Tuning a minibinder against a RAMA domain-containing protein

The target is a RAMA domain-containing protein from Pseudonocardiaceae.

Target sequence: MNQLDLADSDYDRVMLLARAWQVSGGEAVRRLLDHFVREVGTPAAGQEPADDGVPIYADYGGERVEARYHKATKRVDITSGVLAGRSYKSPSGAAMGVVQALNPNVHNNRNGWSFWFIAENGEALQTIRP

Starting binder: PPPTRSELIPNILVGRIIREQIRAGNPNAREAFREFKRMVFGDDFDFGGDNDEADAAEFLKILRRMLANQ

Structure prediction before any mutation:
């Protein structure tokens, strides 16, 4: 059996997260450590172990842009080319970023759900839209 | 006393996680957010939002502004 002394405010934060996630306090701590590594302690160029995103791609301007789509958050993280390491809050935001970067002389408004394709089967990202 | 950087950073992290769970439709996350608001700002603080997600966004904006003023 392991024990840990926490300041009251830290304990309350852990238990709030446990409630929000519907898990035990111990699992909440594990998720916090995992989240911290992803957000703060890991350089963008490193070998990230957990690949929980759906591989997607777009062909634009003769270039293939590869990315990962995270279904739970709808975030898109670019993984290839000059845009590698950029992260966007939505597929449409990522599409506009790609168009703006690769062809700044055109309107960059795009529907990200039809701009991106799932690498596994070649279908538009819209087919897994939540 | 005004919150310190060591309190603001973990509160922003917790708030981001709870907001993500509200957006995912977890009903426990709404109750967790209500308690978190009370813990950080007290019972009488009103965000004026129309829904829990809007209130969570405003909660984070306020905390980030406070951090920037440290």

All structures and outcomes here are computed predictions, and none has been checked by experiment.

1. Problem: What happens when the starting binder receives Val14 to Glu and Ala29 to Ile? Solution: The pair is predicted to impair binding and is dropped. Val14, in the binder's first helix, rests against target Arg13 and Leu17, while Ala29, in the second, only grazes target Ala20. The variant cannot be placed reliably. A charge beside a leucine or crowding by isoleucine could be responsible.

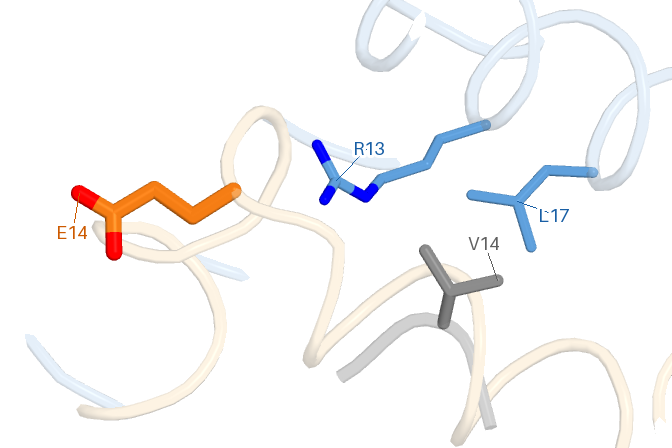
Val14 to Glu near target Arg13 and Leu17, overlaid on the earlier pose, with the old side chain gray, the new one orange and target residues blue. The close-ups each come from a single predicted structure, whose polar contacts are dashed; the description keeps to bonds found in a majority of the models.

2. Problem: How does Gln21 to Glu, in the first helix, fare? Solution: The predicted effect is positive, and this variant becomes the working design. Glutamine lies against target Trp21. Glutamate keeps that contact and adds a hydrogen bond as the binder repositions. A carboxylate is a strong acceptor for the tryptophan ring's NH, which may explain the gain.

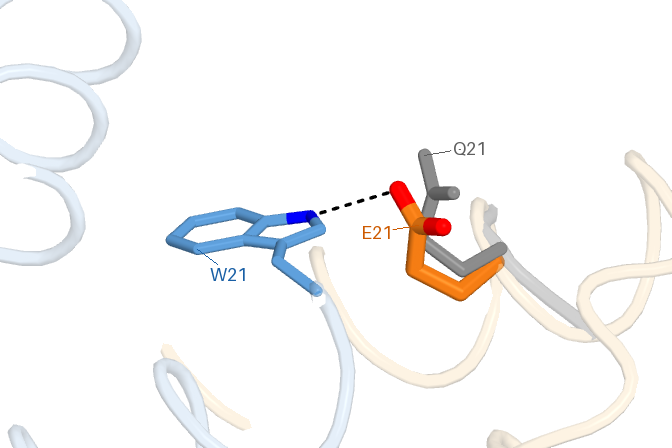
Gln21 to Glu beside target Trp21, with the old binder overlaid on the new pose.

3. Problem: Does Ile62 to Leu, in the third helix, matter? Solution: The variant scores level with the working design and is not kept. Isoleucine has no lasting contact with the target. Leucine meets target Gly85 in an altered pose, but this contact outside the main site brings no evident benefit.

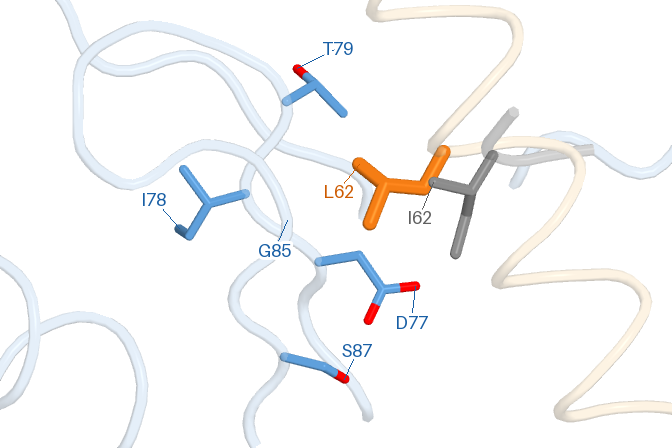
Ile62 to Leu with target Asp77, Ile78, Thr79, Gly85 and Ser87.

4. Problem: What does Asn26 to Gln do in the loop between the first two helices? Solution: It is predicted to impair binding, so asparagine stays. Asn26 hydrogen-bonds to the backbone of target Ala20, whereas the variant has no dependable pose. Glutamine offers the same amide one carbon farther out, suggesting that this bond needs a particular reach.

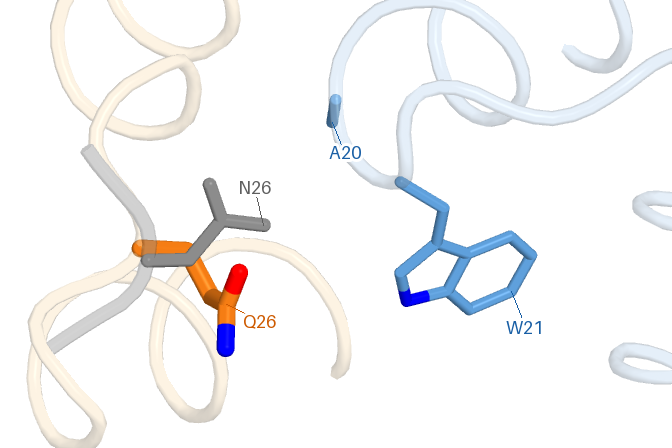
Asn26 to Gln near target Ala20 and Trp21.

5. Problem: What follows from removing a first-helix charge with Glu20 to Gln? Solution: The predicted effect is neutral, and the mutation is left out. Glu20 only brushes target His35 and Arg38, and glutamine finds no regular partner. The pose moves and binder Glu7 loses its hydrogen bond to target Ser9, yet none of these contacts appears decisive.

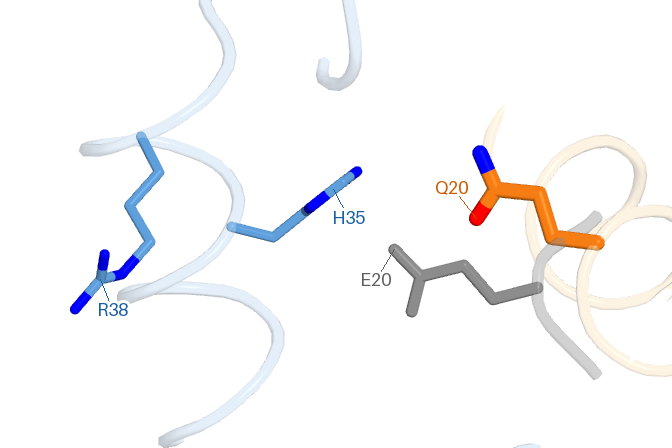
Glu20 to Gln near target His35 and Arg38.

6. Problem: How do Glu7 to Asp and Leu13 to Phe, both in the first helix, perform together? Solution: They are predicted to improve binding, and both enter the working design. As the pose adjusts, Asp7 retains the salt bridge to target Arg13 and trades a hydrogen bond to target Ser9 for a backbone-mediated one to that arginine. Leu13 hardly reaches target Leu32, but Phe13 nestles against target Leu32, His35, Phe36 and Glu39. The broad ring plausibly fills this partly aromatic patch better, although the two mutations cannot be credited separately here.

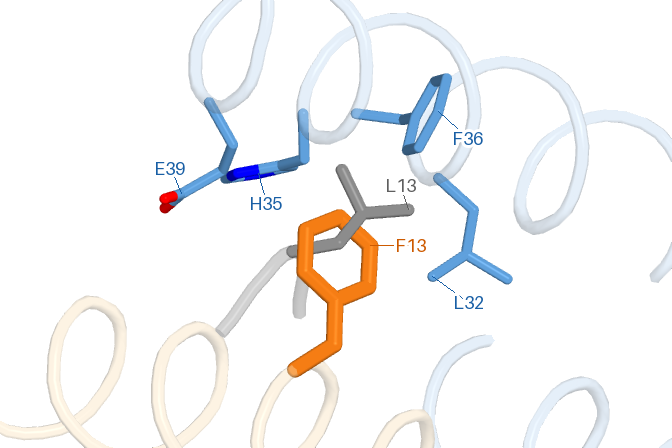
Leu13 to Phe among target Leu32, His35, Phe36 and Glu39.

7. Problem: What does Ala32 to Tyr do in the second helix? Solution: The variant scores below the working design and is discarded. Alanine sits lightly by target Leu16 and Ala20, while tyrosine presses on both and on target Arg19. However, the binder shifts, and its Met39 loses contact with target Arg13. The large ring may gain local contact at the expense of the overall fit.

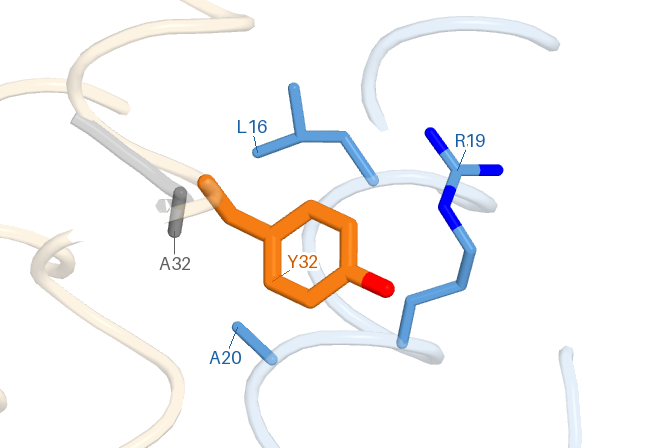
Ala32 to Tyr by target Leu16, Arg19 and Ala20, with the old binder overlaid on the new pose.

8. Problem: What comes of combining Ile17 to Tyr with Phe36 to Met? Solution: The predicted effect is strongly negative, and neither is kept. Binder Ile17, in the first helix, fits against target Leu17, Trp21 and His35, and binder Phe36, in the second, covers target Leu16. No trustworthy pose emerges for the variant. Tyrosine may be too bulky, or flexible methionine a poor substitute for a flat ring.

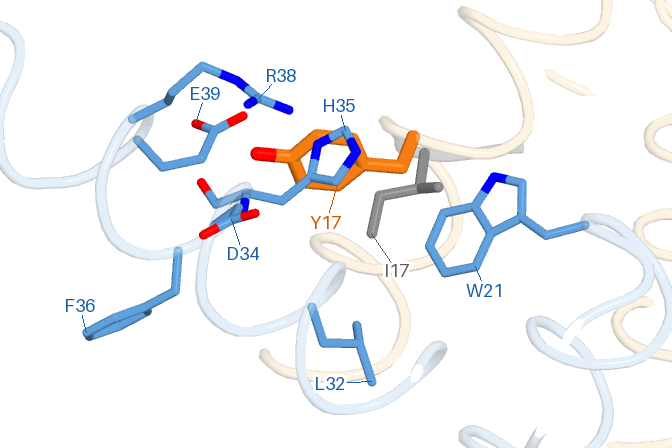
Ile17 to Tyr overlaid on the earlier pose, with nearby target residues including Trp21, Leu32, His35 and Phe36.

9. Problem: What if the binder's first-helix mutation Arg19 to Tyr accompanies Ala32 to Tyr? Solution: This variant scores far below the working design and is set aside. Tyr32 now leans on target Arg19 and Ala20 in a displaced pose. The drop exceeds that with Tyr32 alone, suggesting an added cost from Tyr19. The contacts do not explain that cost, as neither residue at binder position 19 consistently meets the target.

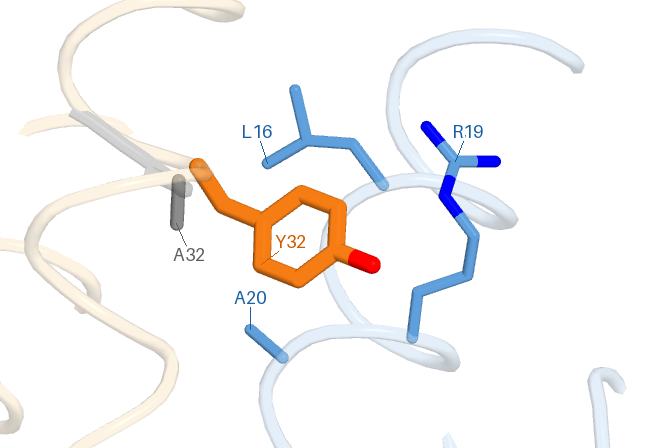
Ala32 to Tyr near target Leu16, Arg19 and Ala20, with the old binder superposed on the new pose.

10. Problem: How does the loop respond to Asn26 to Arg? Solution: The mutation is predicted to impair binding severely and is rejected. Arginine loses the hydrogen bond to the backbone of target Ala20 and finds no replacement. Binder Asn28 gains a hydrogen bond to target Gln22, but binder Ile17, Ile18 and Met39 lose contact with target Leu17, Leu16 and Arg13, respectively. Together with the glutamine result, this suggests that the short asparagine helps seat both helices.

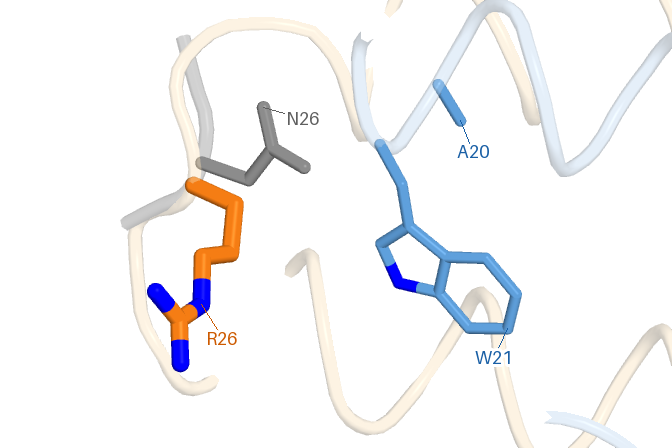
Asn26 to Arg near target Ala20 and Trp21.

11. Problem: What is the effect of Asp7 to Tyr? Solution: The variant scores below the working design, so Asp7 remains. Its salt bridge and backbone hydrogen bond with target Arg13 give way to a glancing contact. In the shifted pose, binder Met39 replaces binder Glu35 against target Leu16. The likely cost is the loss of a negative partner for the arginine.

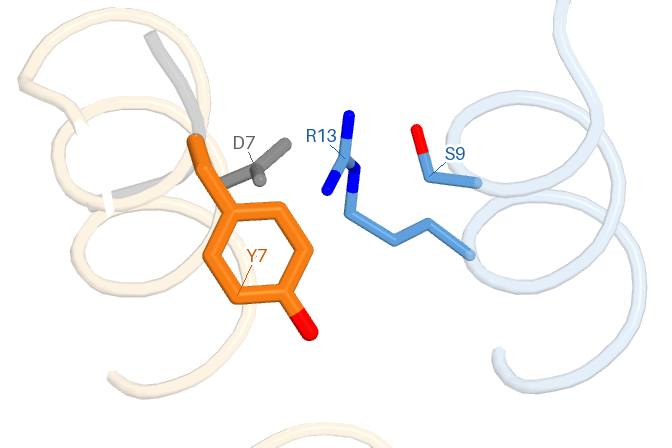
Asp7 to Tyr near target Ser9 and Arg13, with the old binder overlaid on the new pose.

12. Problem: What happens when Asp7 to Tyr is paired with Glu20 to Arg? Solution: The predicted effect is negative, and both are dropped. Binder Glu20 sits near the like charge of target Glu39, and arginine turns that repulsion into a salt bridge. But Tyr7 again gives up the bonds to target Arg13, and binder Glu35 leaves target Leu16. The new bridge apparently cannot compensate, though its value alone is untested.

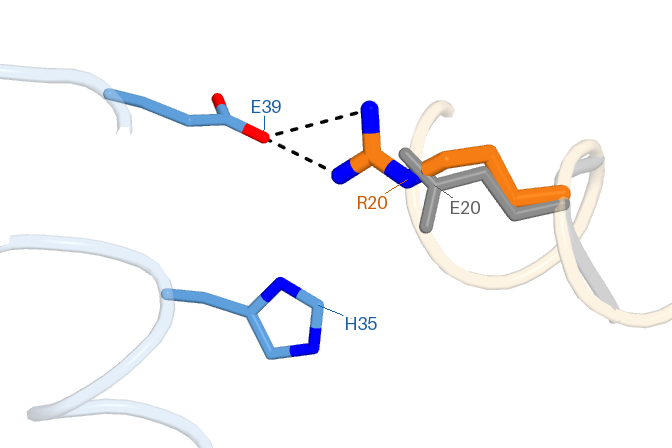
Glu20 to Arg near target His35 and Glu39, with the old binder overlaid on the new pose.

13. Problem: How does Ile18 to Phe, in the first helix, compare? Solution: It is predicted to improve binding and joins the working design. Isoleucine contacts target Leu16, whereas phenylalanine spans both Leu16 and Leu17. Binder Phe36 also takes over from binder Met39 against target Arg13. The ring probably helps by shielding more of the two hydrophobic leucines from water.

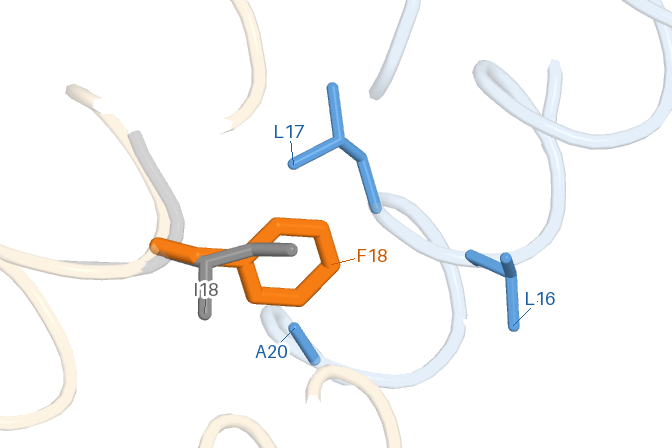
Ile18 to Phe by target Leu16, Leu17 and Ala20, with the old binder overlaid on the new pose.

14. Problem: What changes with Phe13 to Ile in the binder? Solution: The variant scores below the working design, and Phe13 is retained. Isoleucine keeps none of the ring's contacts with target Leu32, His35, Phe36 and Glu39. Since leucine also covers this patch poorly, the position seems to need size and reach as well as hydrophobicity.

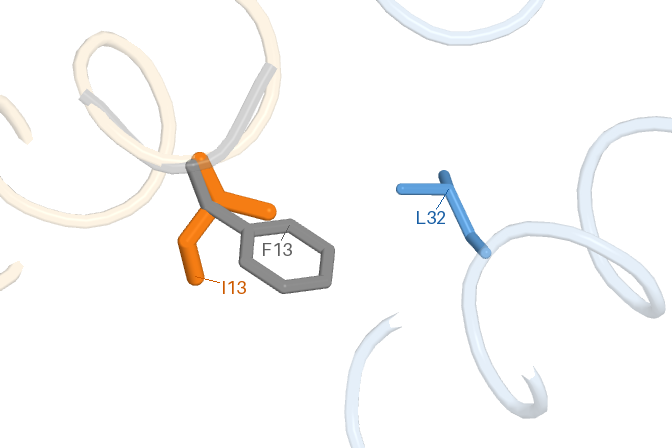
Phe13 to Ile near target Leu32, with the old binder overlaid on the new pose.

15. Problem: What results from Pro10 to Ala in the first helix and Met39 to Lys in the second? Solution: The predicted effect is positive, and the working design takes both. Alanine lies against target Arg13 as proline does. Met39 merely skims target Asp12, Arg13 and Leu16, but Lys39 settles against Asp12 and forms a salt bridge with it. Binder Asp7 regains its backbone hydrogen bond to target Arg13, while binder Phe36 loses touch with that residue. The charge pair is a plausible cause, but alanine may contribute too.

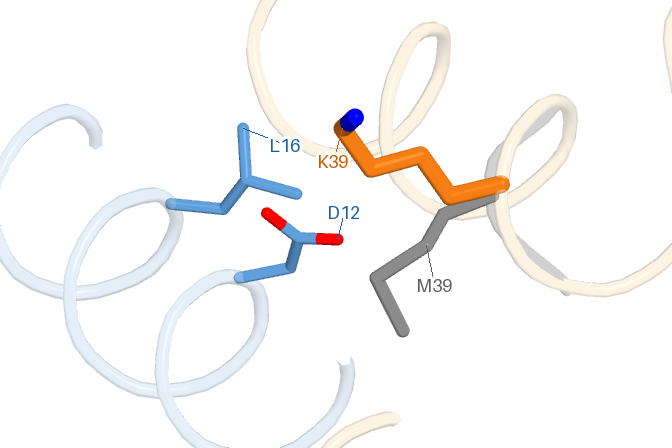
Met39 to Lys near target Asp12 and Leu16, with the old binder overlaid on the new pose.

16. Problem: How do the first-helix mutations Arg16 to Glu and Glu21 to Ser fare together? Solution: They are predicted to impair binding sharply and are not adopted. Glu16 loses the salt bridge to target Glu39, which it would be expected to repel. Ser21 scarcely reaches target Trp21, losing both the hydrogen bond and the close contact. Binder Phe13 also slips off target Leu32. Either mutation, or both, could drive the decline.

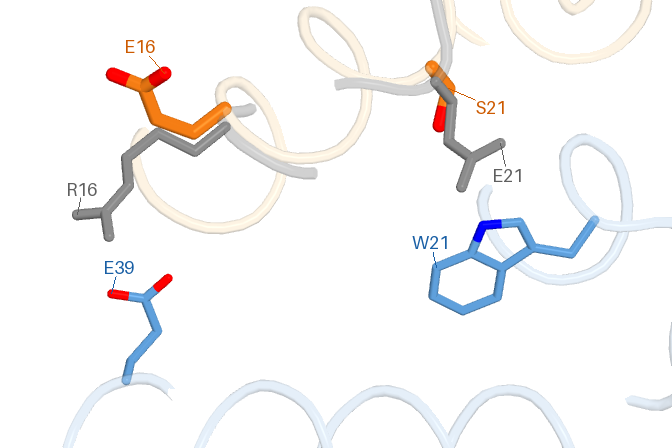
Arg16 to Glu and Glu21 to Ser with target Glu39 and Trp21.

17. Problem: What do Ile9 to Leu and Arg16 to Lys do in the same helix? Solution: The variant scores about the same as the working design, which stays unchanged. Neither residue at binder position 9 engages the target consistently, and Lys16 preserves the salt bridge to target Glu39. The pose shifts, bringing binder Ala32 against target Leu16. Either positive side chain seems adequate at position 16.

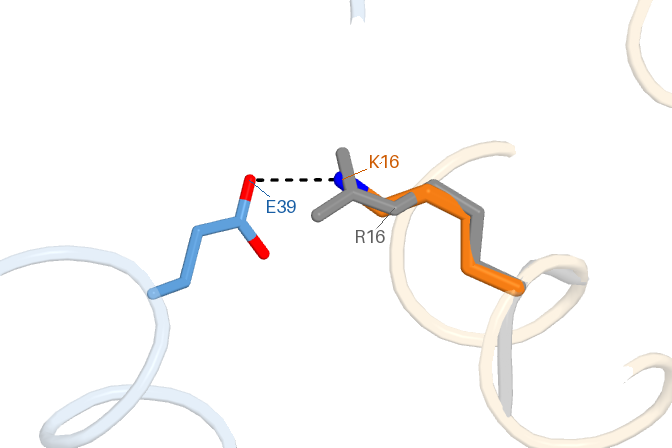
Arg16 to Lys beside target Glu39, with the old binder overlaid on the new pose.

The best design overall is variant 15, which carries Glu7 to Asp, Pro10 to Ala, Leu13 to Phe, Ile18 to Phe, Gln21 to Glu and Met39 to Lys. It scores far above the starting binder, and its interface is predicted with confidence.

Final binder: PPPTRSDLIANIFVGRIFREEIRAGNPNAREAFREFKRKVFGDDFDFGGDNDEADAAEFLKILRRMLANQ

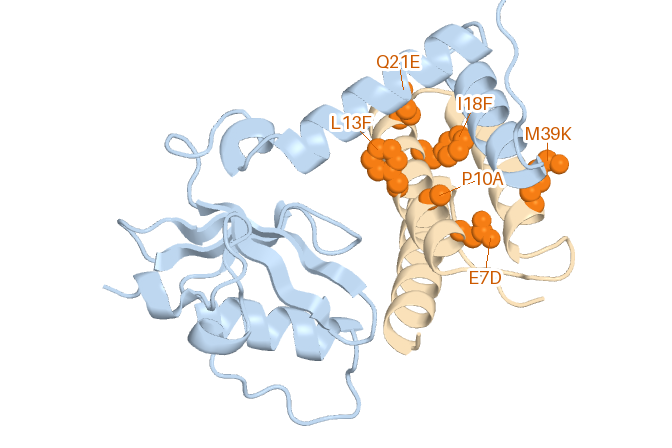
The final complex, with the target pale blue, the binder pale orange and side chains that differ from the start as orange spheres.

Against this target, the predictions favor a hydrophobic core supplied by the binder's first two helices. Binder Phe13 covers the patch around target Leu32, His35 and Phe36, and binder Phe18 spans target Leu16 and Leu17. Binder Val14, Ile17 and Phe36 complete the core and are best retained, although they are changed only in paired mutations.

Around that core, the predictions favor matched polar partners: an acid at binder position 7 for target Arg13, arginine or lysine at 16 for target Glu39, glutamate at 21 for target Trp21, and lysine at 39 for target Asp12. Binder Asn26 holds the backbone of target Ala20. In the final model, binder Asn11 also hydrogen-bonds to target Arg13, and binder Glu35 pairs with target Arg19.

The predictions disfavor a longer side chain at binder position 26, tyrosine at 7 or 32, and isoleucine at 13. They also disfavor giving up the partners of target Glu39 and Trp21 together. As position 32 shows, added contact is not enough to improve predicted binding, and a larger side chain needs to suit the fit of the whole interface.